Reading a binder's surface: a step-by-step tutorial on a STAS/SEC14 domain

The target is a STAS/SEC14 domain-containing protein from Sphingomonas chungangi, and the chain used here may be only one domain of it. The binder is a 63-residue miniprotein made of three helices.

Target sequence: MIERVWDEETGIIYVSGLGEWTQADVDDHYSALRRMIGDLRREGKPIRVLSDISQATRQGYAREEHILTQMRRTFRAGDRVAMVTAGASDKAYVRSIVTGLDIAVFASKLPAEMWLLLDEVGAPPPSP

Starting binder sequence: RRRRRRRRFYRRIMGLMEAILRRAEENGNYWDAIDAMDALSDDANTEEEQREAEEALREYLEA

This is the structural model for those sequences.
């Protein structure tokens, strides 16, 4: 199951991914997420996403490649995306998958939220 | 009360994180700083854990 909710107070789109996902789950999620992001961009608002996957299973190669394709189609330079994993082992795994994208991977939700809320200095440098 | 105390905590932590990242940008170790802040702020749910996280981040910044 993948859910998403816009929090107007923080300006963060909170995504929660639980368990194992079908391709339809992924497609439906990214279709809805792109609509949310499109609305926010039209309003001149920055895009800040916290994706909590700490309760998700590892999805397997084919699904992960599909998710990466969806991420590339969805996020642009200047967007801030933080992924939150269950712990250090999953953090390293997820980081290896999203290498080359401007996505920060955390093992804890608090620093991820705070990083997303930083305005000027917190933006990641461009990928090499 | 919980929200107000939480906002004050968030403001303090964000100030420390901003300073740490400014230094990291200058030093070319931005991603190492992100990882350090992740480890130092882990599971700060109680007031005591929050004070410990704040102190650890301050020590990291001042090192």
């Amino acid at each position: 199951m993948i859910e998403r909710v816009w929090d107007e107070e923080t300006g963060i789109i909170y995504v929660s991914g639980l368990g194992e996902w079908t391709q339809a789950d992924v497609d439906d999620h990214y279709s809805a997420l792109r609509r949310m992001i499109g609305d926010l961009r039209r309003e001149g608002k920055p895009i800040r996403v916290l994706s909590d996957i700490s309760q998700a299973t590892r999805q397997g190669y084919a699904r992960e490649e599909h998710i990466l394709t969806q991420m590339r189609r969805t996020f642009r330079a200047g967007d801030r995306v933080a992924m939150v994993t269950a712990g250090a082992s999953d953090k390293a795994y997820v980081r290896s998958i999203v290498t080359g994208l401007d996505i920060a991977v955390f093992a804890s939700k608090l620093p991820a939220e705070m990083w997303l809320l930083l305005d000027e200095v917190g933006a990641p440098p461009p990928s090499p | 009360r919980r929200r107000r105390r939480r906002r004050r905590f968030y403001r303090r932590i964000m100030g420390l994180m901003e300073a740490i990242l400014r230094r990291a940008e200058e030093n070319g170790n931005y991603w190492d700083a992100i990882d350090a802040m992740d480890a130092l702020s882990d599971d700060a749910n109680t007031e005591e854990e929050q004070r410990e996280a704040e102190e650890a981040l301050r020590e990291y910044l001042e090192a």

The binder covers a patch of the target with two characters. One part is greasy: L110, P111, M114, W115 and L117 on a helix, F106 on a neighbouring strand, and V121, A123, P124 and P125 on a loop. The other part is polar or charged: K91 and R95 on another helix, and S108 with the exposed backbone around it. Binder helix 1 lies along L110, M114 and V121. Helix 2 crosses F106, W115 and the charged pair, and the loop after it reaches S108. Helix 3 makes no steady contact with the target.

Structures and outcomes alike are computed: each verdict reflects how a structure prediction model scores the variant's interface, and nothing here has been measured. Each step changes the best design so far, which at first is the starting binder.

Step 1. The changes are E18→S, Y30→H and D38→N. On helix 1, E18 packs against the target's V121. On helix 2, Y30 hydrogen-bonds to W115 and to the backbone of G122, and packs on G122, A123, P124 and P125. D38, also on helix 2, forms a salt bridge with K91, hydrogen-bonds to the backbone of A107 and S108, and packs on F106, A107 and P111. What happens to computed binding?

Result: computed binding goes down by a large margin, and the best design so far stays as it was. The model no longer places the binder reliably, so new contacts cannot be read. A likely contributor is charge: asparagine is neutral and cannot keep the salt bridge with K91.

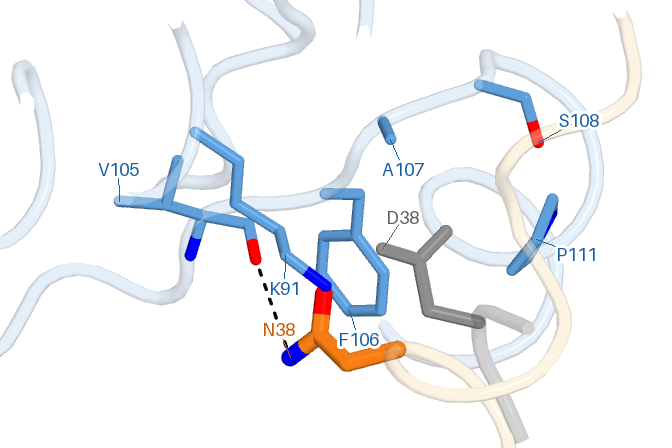
Close-up of D38→N, with the old side chain in gray, the new one in orange and target residues K91, V105, F106, A107, S108 and P111 in blue. Only one of the repeated predictions is pictured each time, with dashes for its possible hydrogen bonds; the text counts only contacts that most of the models share.

Step 2. The changes are R3→Q, M17→R, M37→F and D38→S. On helix 1, R3 only grazes the target's E9, while M17 packs on P111 and M114. On helix 2, M37 skims P111, and D38 holds K91 and the A107–S108 backbone as before. Does the modelled interaction get stronger or weaker?

Result: it gets much weaker, and none of the four changes is kept. The predicted placement is again unreliable. Serine, like asparagine, lacks the negative charge that faces K91, and M17→R puts a charge where a greasy side chain met P111 and M114. Either could matter.

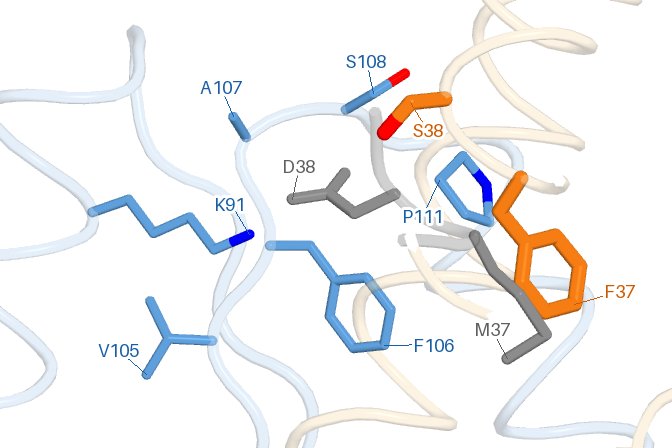
Close-up of D38→S and M37→F, laid onto the earlier design's pose, with target residues K91, V105, F106, A107, S108 and P111.

Step 3. The changes are F9→H, Y10→D and D42→N. F9 and Y10 sit side by side on helix 1; F9 packs on the target's L110, and Y10 on L110 and M114. D42, in the loop after helix 2, hydrogen-bonds to S108. Is the variant predicted to bind better or worse?

Result: it is predicted to bind far worse, so the best design so far is unchanged. No dependable contacts emerge for the new residues. Histidine is more polar than phenylalanine, which probably suits L110 less well, but the three changes cannot be separated.

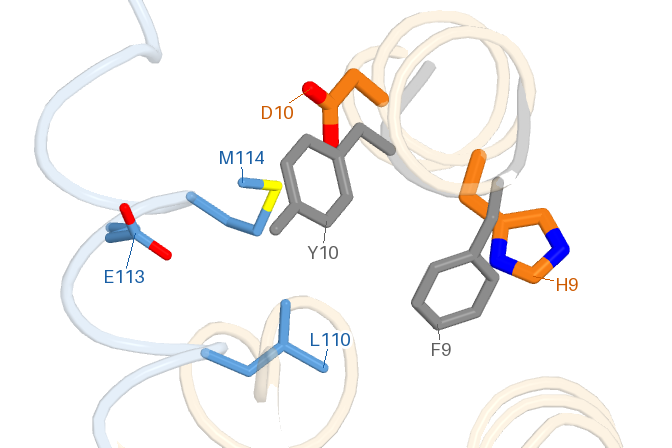
Close-up of Y10→D and F9→H, laid onto the earlier design's pose, with target residues L110, E113 and M114.

Step 4. The changes are E18→L and D35→E. E18 packs on the target's V121 from helix 1. D35, on helix 2, forms salt bridges with both K91 and R95. Is the predicted effect positive or negative?

Result: strongly negative, and both changes are dropped. The model loses its grip on the pose. Glutamate keeps the negative charge, so lost charge is not the answer; its extra length may fit the K91 and R95 pair less well, though E18→L could equally be involved.

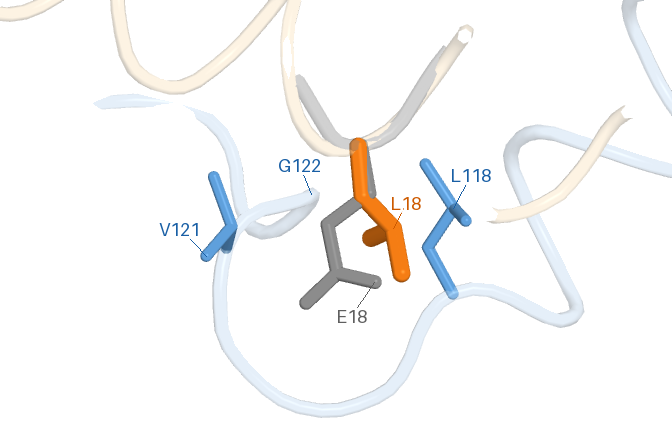
Close-up of E18→L, laid onto the earlier design's pose, with target residues L118, V121 and G122.

Step 5. The changes are R22→H and E25→I, both on helix 1. R22 packs on the target's V121, and E25 lightly brushes V121 and A123. Does predicted affinity rise or fall?

Result: predicted affinity falls sharply, and the best design so far carries on without these changes. The new side chains have no trustworthy position. The old contacts here are modest, and they do not explain so large a drop.

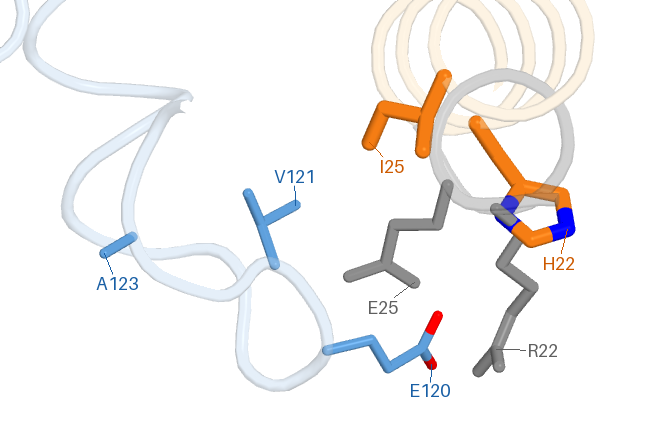
Close-up of E25→I and R22→H, with target residues E120, V121 and A123.

Step 6. The changes are Y30→M and D43→Y. Y30 hydrogen-bonds to the target's W115 and to the backbone of G122, and packs along G122 to P125. D43, in the loop after helix 2, uses its own backbone to hydrogen-bond to S108. Which way does computed binding move?

Result: steeply down, and the earlier residues remain. The binder's placement becomes uncertain. Methionine is greasy but has neither the hydroxyl nor the aromatic ring of tyrosine, so it probably cannot replace Y30's mixed role.

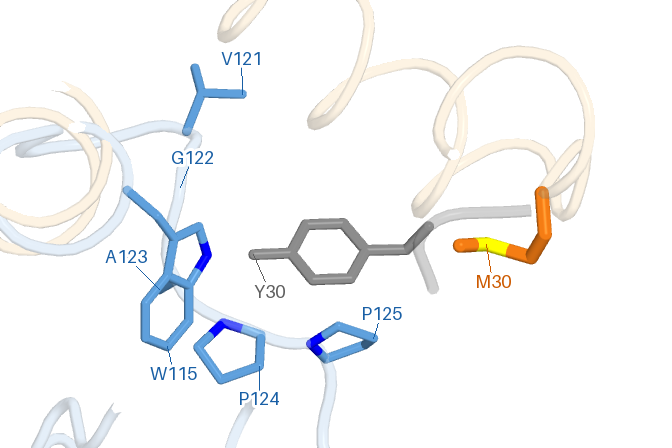
Close-up of Y30→M, laid onto the earlier design's pose, with target residues W115, V121, G122, A123, P124 and P125.

Step 7. The changes are R22→A, I34→V, D42→Y and E47→D. R22 packs on the target's V121, I34 on helix 2 packs on F106 and W115, and D42 hydrogen-bonds to S108. E47, on helix 3, has no steady contact with the target. Does the modelled interaction gain or lose strength?

Result: it loses a great deal, and all four changes are set aside. The prediction offers no firm pose. Tyrosine lacks the negative charge of D42, which may cost the link to S108, but with four changes the cause stays open.

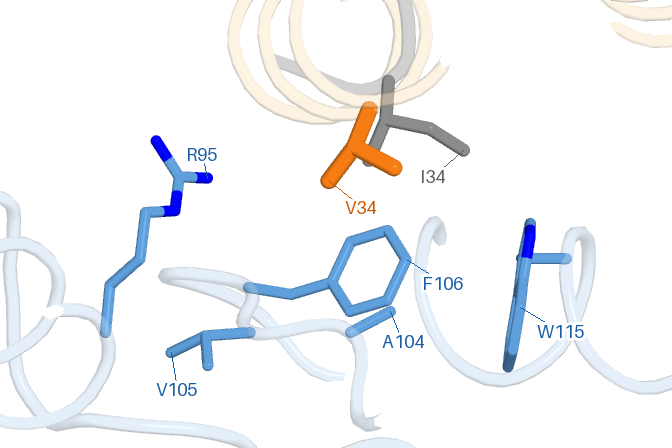
Close-up of I34→V, with target residues R95, A104, V105, F106 and W115.

Step 8. The changes are S41→L and E47→D. S41, near the end of helix 2, packs on the target's P111. E47, on helix 3, has no steady contact with the target. Is this variant predicted to bind better or worse?

Result: it is predicted to bind far better, and both changes are carried forward. L41 still packs on P111, D47 still touches nothing steadily, and M17 gives up its own contact with P111. The likely reason is that leucine is larger and greasier than serine, which suits a proline.

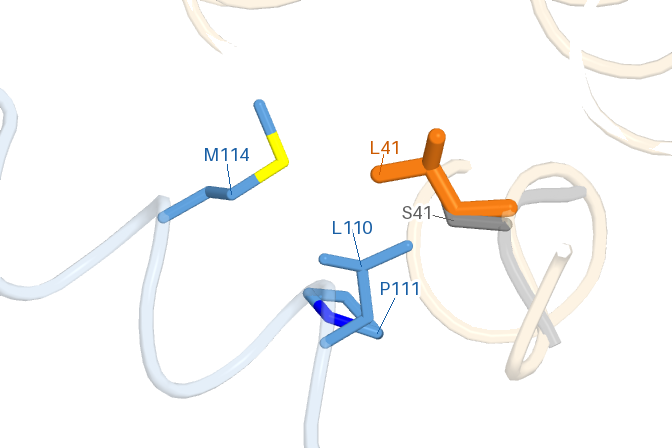
Close-up of S41→L, with target residues L110, P111 and M114.

Step 9. The changes are I34→V and M37→A, both on helix 2. I34 packs on the target's F106 and W115, while M37 hardly reaches P111. What is the predicted effect?

Result: the effect is strongly negative, so I34 and M37 stay. V34 keeps F106 but loses W115, and A37 still only grazes P111. The whole pose shifts: Y30 moves from P124 and P125 to P126, W31 leaves P124, and D38 gains a hydrogen bond to S108. The contacts do not show which change causes the shift.

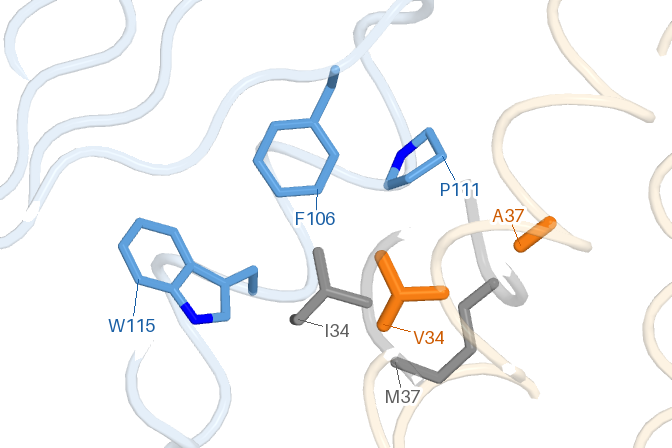
Close-up of I34→V and M37→A, with target residues F106, P111 and W115.

Step 10. The changes are I13→F, D38→Y and D42→L. I13 packs on the target's M114 from helix 1. D38 bridges to K91 and hydrogen-bonds to the backbone of A107 and S108, and D42 hydrogen-bonds to S108. Does predicted affinity go up or down?

Result: it drops by a wide margin, and nothing is carried forward. The model cannot settle the binder on the surface. Two negative charges disappear at once, one of them facing K91, and that loss probably weighs heavily.

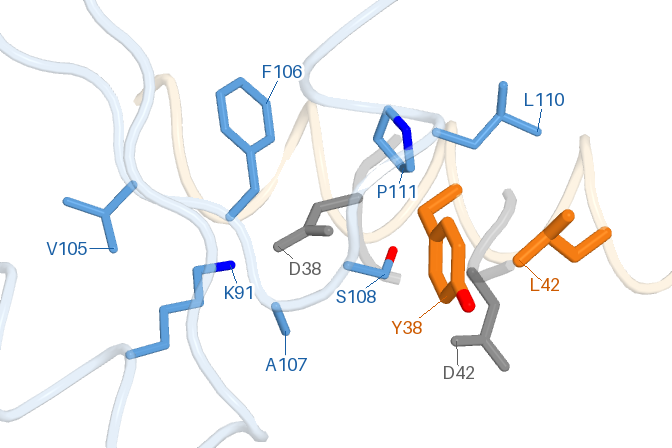
Close-up of D38→Y and D42→L, with target residues K91, V105, F106, A107, S108, L110 and P111.

Step 11. The changes are R1→S, R2→H and Y10→K. R1 and R2, at the start of the chain, have no steady contact with the target. In the best design so far, Y10 packs on L110, M114 and L117 and hydrogen-bonds to E113. Does computed binding improve or decline?

Result: it declines severely, and Y10 and both arginines are retained. The modelled pose is too uncertain to read K10's contacts. The earlier contacts alone do not settle which change is responsible.

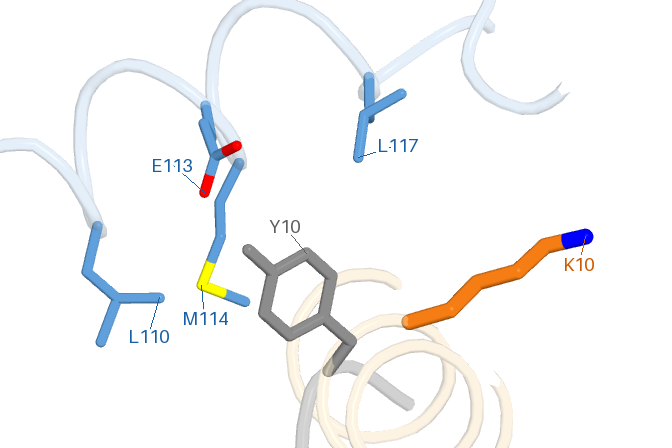
Close-up of Y10→K, laid onto the earlier design's pose, with target residues L110, E113, M114 and L117.

Step 12. The changes are W31→H, M37→F and D43→L. W31, on helix 2, packs on the target's A104 and P124. M37 brushes P111. D43 now packs on S108, and its side chain hydrogen-bonds to the backbone of K109 and L110. Is the modelled interaction stronger or weaker?

Result: far weaker, and the best design so far holds its place. No reliable arrangement is predicted. Histidine is smaller and more polar than tryptophan, and leucine cannot make D43's hydrogen bonds; either loss may contribute.

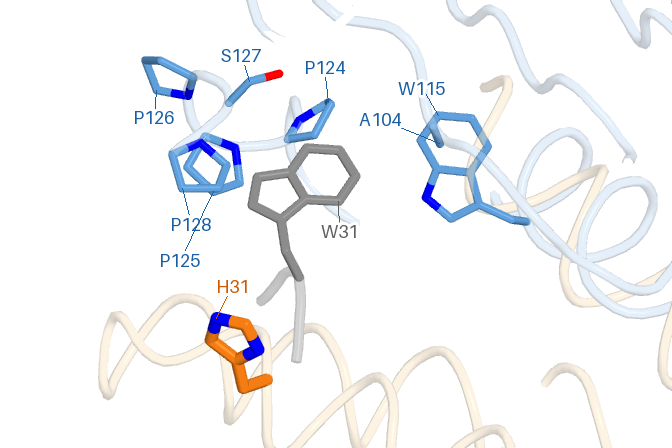
Close-up of W31→H, laid onto the earlier design's pose, with target residues A104, W115, P124, P125, P126, S127 and P128.

Step 13. The changes are R6→H and W31→F. R6, on helix 1, has no steady contact with the target, and W31 packs on A104 and P124. How does the variant fare in the prediction?

Result: it is predicted to bind much worse, and W31 and R6 stay. H6 still has no steady contact. F31 turns up against R95, S127 and P128 instead, while I34 loses W115, D42 loses its hydrogen bond to S108 and D43 no longer packs there. Phenylalanine's smaller ring probably cannot fill tryptophan's place.

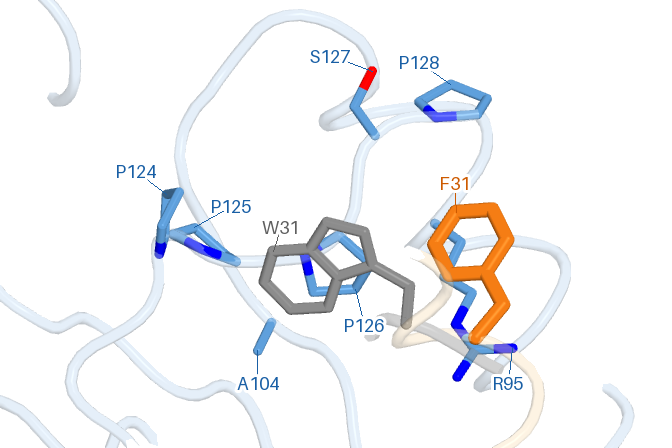
Close-up of W31→F, with target residues R95, A104, P124, P125, P126, S127 and P128.

Step 14. The changes are Y10→K, M14→L and A63→Q. Y10 packs on the target's L110, M114 and L117 and hydrogen-bonds to E113. M14, one turn further along helix 1, packs on M114, L117 and L118. A63, at the chain's end, has no steady contact. Does predicted affinity rise or fall?

Result: predicted affinity rises plainly, and all three changes join the best design so far. K10 keeps only M114, L14 holds all three of M14's contacts, and Q63 stays clear of the target. The modelled contacts shrink, so they do not explain the gain.

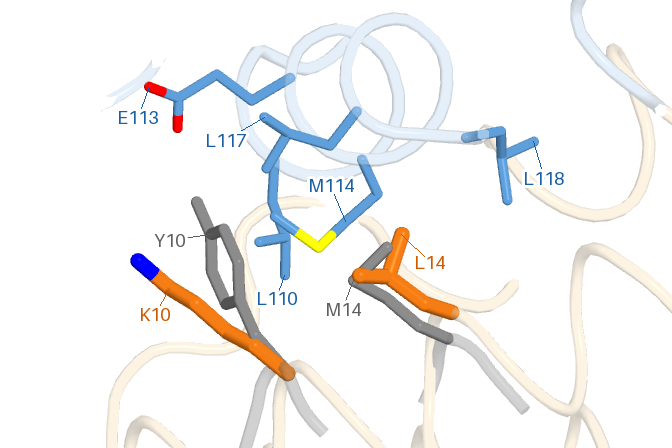
Close-up of M14→L and Y10→K, with target residues L110, E113, M114, L117 and L118.

Step 15. The changes are I34→V and D42→Y. I34 packs on the target's F106 and W115, and D42 hydrogen-bonds to S108. Is the predicted effect positive or negative?

Result: heavily negative, and both changes are left out. V34 keeps only F106, and Y42 packs on G87 and A107 instead of bonding to S108. The pose shifts too: W31 trades A104 for P126, and D43 loses its packing on S108 and its hydrogen bond to the K109 backbone. The neutral ring probably cannot stand in for aspartate beside S108.

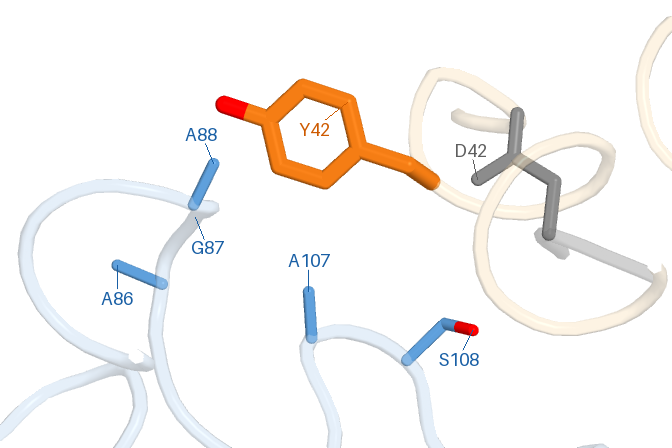
Close-up of D42→Y, with target residues A86, G87, A88, A107 and S108.

Step 16. The changes are I13→V, E18→S, E25→A and I34→V. On helix 1, I13 packs on the target's M114, E18 packs on V121, and E25 lightly touches V121. On helix 2, I34 packs on F106 and W115. Which way does computed binding go?

Result: it goes clearly up, and all four changes are adopted. V13 still packs on M114, S18 only skims L118 and V121, and A25 has no steady contact. V34 keeps F106 but not W115, while W31 gains W115 and gives up P125. W31 may make up for the smaller V34, but the contacts do not fully account for the gain.

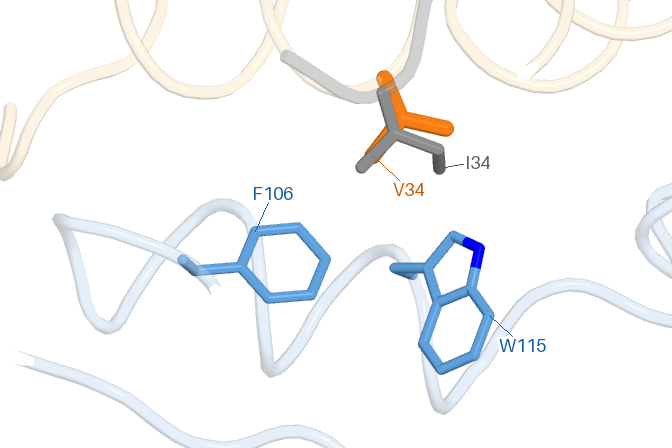
Close-up of I34→V, with target residues F106 and W115.

Step 17. The changes are L14→M and L41→S. L14 packs on the target's M114, L117 and L118 from helix 1. L41, on helix 2, packs on L110 and P111. Does the modelled interaction strengthen or weaken?

Result: it weakens drastically, and both leucines are kept. The binder's position can no longer be trusted. Serine is small and polar, so it probably covers L110 and P111 poorly; methionine is closer to leucine in character, but its part is not isolated.

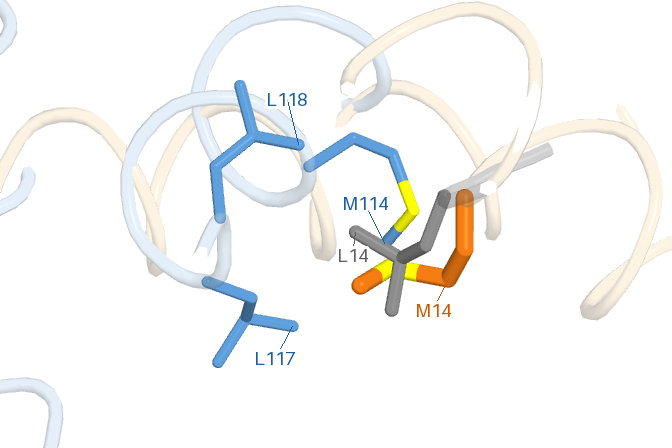
Close-up of L14→M, laid onto the earlier design's pose, with target residues M114, L117 and L118.

Step 18. The changes are R22→Y and Y30→G. R22 packs on the target's V121. Y30 hydrogen-bonds to W115 and to the backbone of G122, and packs on A123, P124 and P125. Is the result predicted to bind better or worse?

Result: far worse, so R22 and Y30 remain. The predicted pose falls apart. Glycine has no side chain to supply Y30's hydrogen bonds or packing, which is the likelier cause, though R22→Y is not cleared.

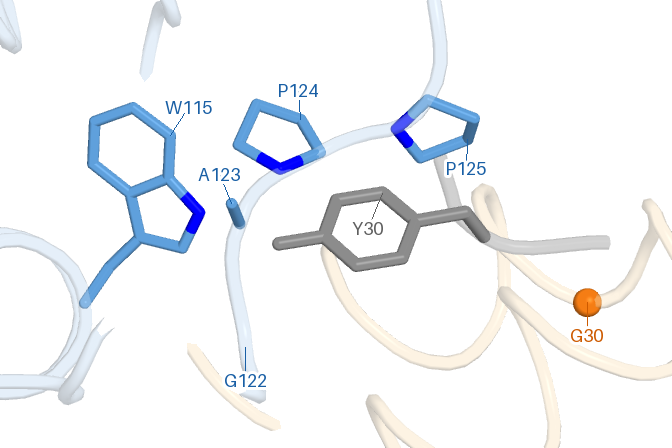
Close-up of Y30→G, laid onto the earlier design's pose, with target residues W115, G122, A123, P124 and P125.

Step 19. The changes are L41→P and D42→A. L41 packs on the target's L110 and P111, and its neighbour D42 hydrogen-bonds to S108. What happens to predicted affinity?

Result: it falls steeply, and L41 and D42 stay in place. No convincing pose is found. Proline tends to disrupt helices, and alanine cannot make D42's hydrogen bond, so both changes may do harm.

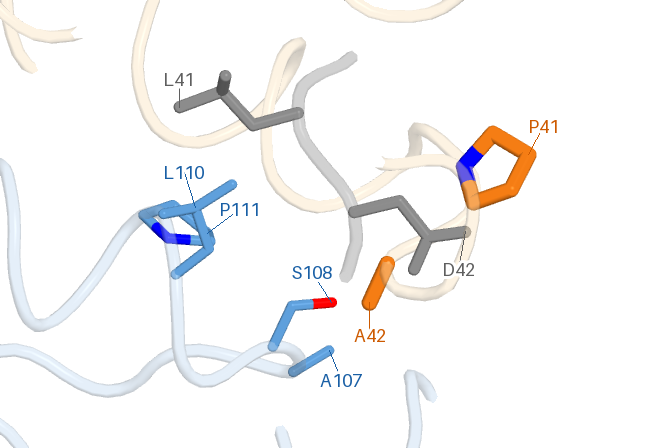
Close-up of D42→A and L41→P, laid onto the earlier design's pose, with target residues A107, S108, L110 and P111.

The overall best is therefore the design from step 16, which also carries the changes adopted in steps 8 and 14. It is predicted to bind far better than the starting binder, with a confidently modelled interface.

Final binder sequence: RRRRRRRRFKRRVLGLMSAILRRAAENGNYWDAVDAMDALLDDANTDEEQREAEEALREYLEQ

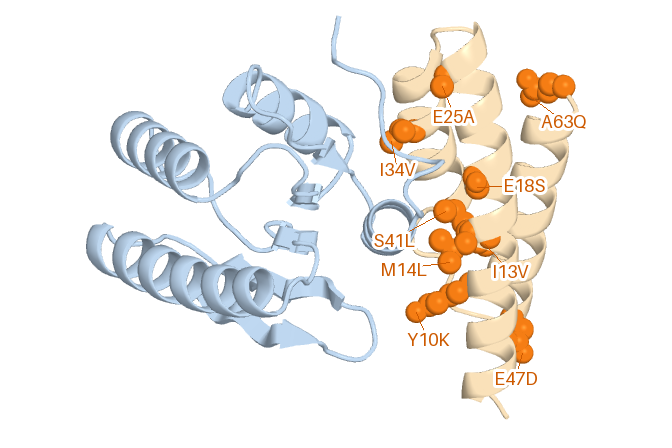
The whole final complex, with the target in pale blue, the binder in pale orange and the side chains that differ from the start shown as orange spheres.

What this target wants from a binder

Every step combines changes, so these lessons are what the predictions favor, not proof about single residues.

On helix 2, the predictions favor aspartate at 38 and 35, facing K91 and R95. Neutral replacements at 38 appear only in losing variants, and so does the longer glutamate at 35. Tyrosine at 30 pairs hydrogen bonds with packing near W115 and G122 to P125; histidine, methionine and glycine all appear in losses. Tryptophan at 31 covers A104, W115 and P124, and neither smaller ring tried there does well.

At 41, a greasy leucine over L110 and P111 has the steadiest support: it arrives with a large predicted gain, and variants that replace it with serine or proline lose heavily. In the loop, aspartates at 42 and 43 serve S108 and the nearby backbone, and every variant that replaces either one fares badly.

Helix 1 needs mostly greasy side chains towards L110, M114, L117 and L118: phenylalanine at 9, valine at 13, leucine at 14 and methionine at 17. Arginine at 22, over V121, is also best left alone on this evidence, though the reason is unclear.

Some positions depend on their company. Lysine at 10, serine at 18 and valine at 34 each appear in both losing and winning variants, so none is good or bad by itself. What the predictions advise against is removing the negative charges near K91 and S108, trimming the aromatic residues at 30 and 31, or placing polar residues or proline over L110 and P111.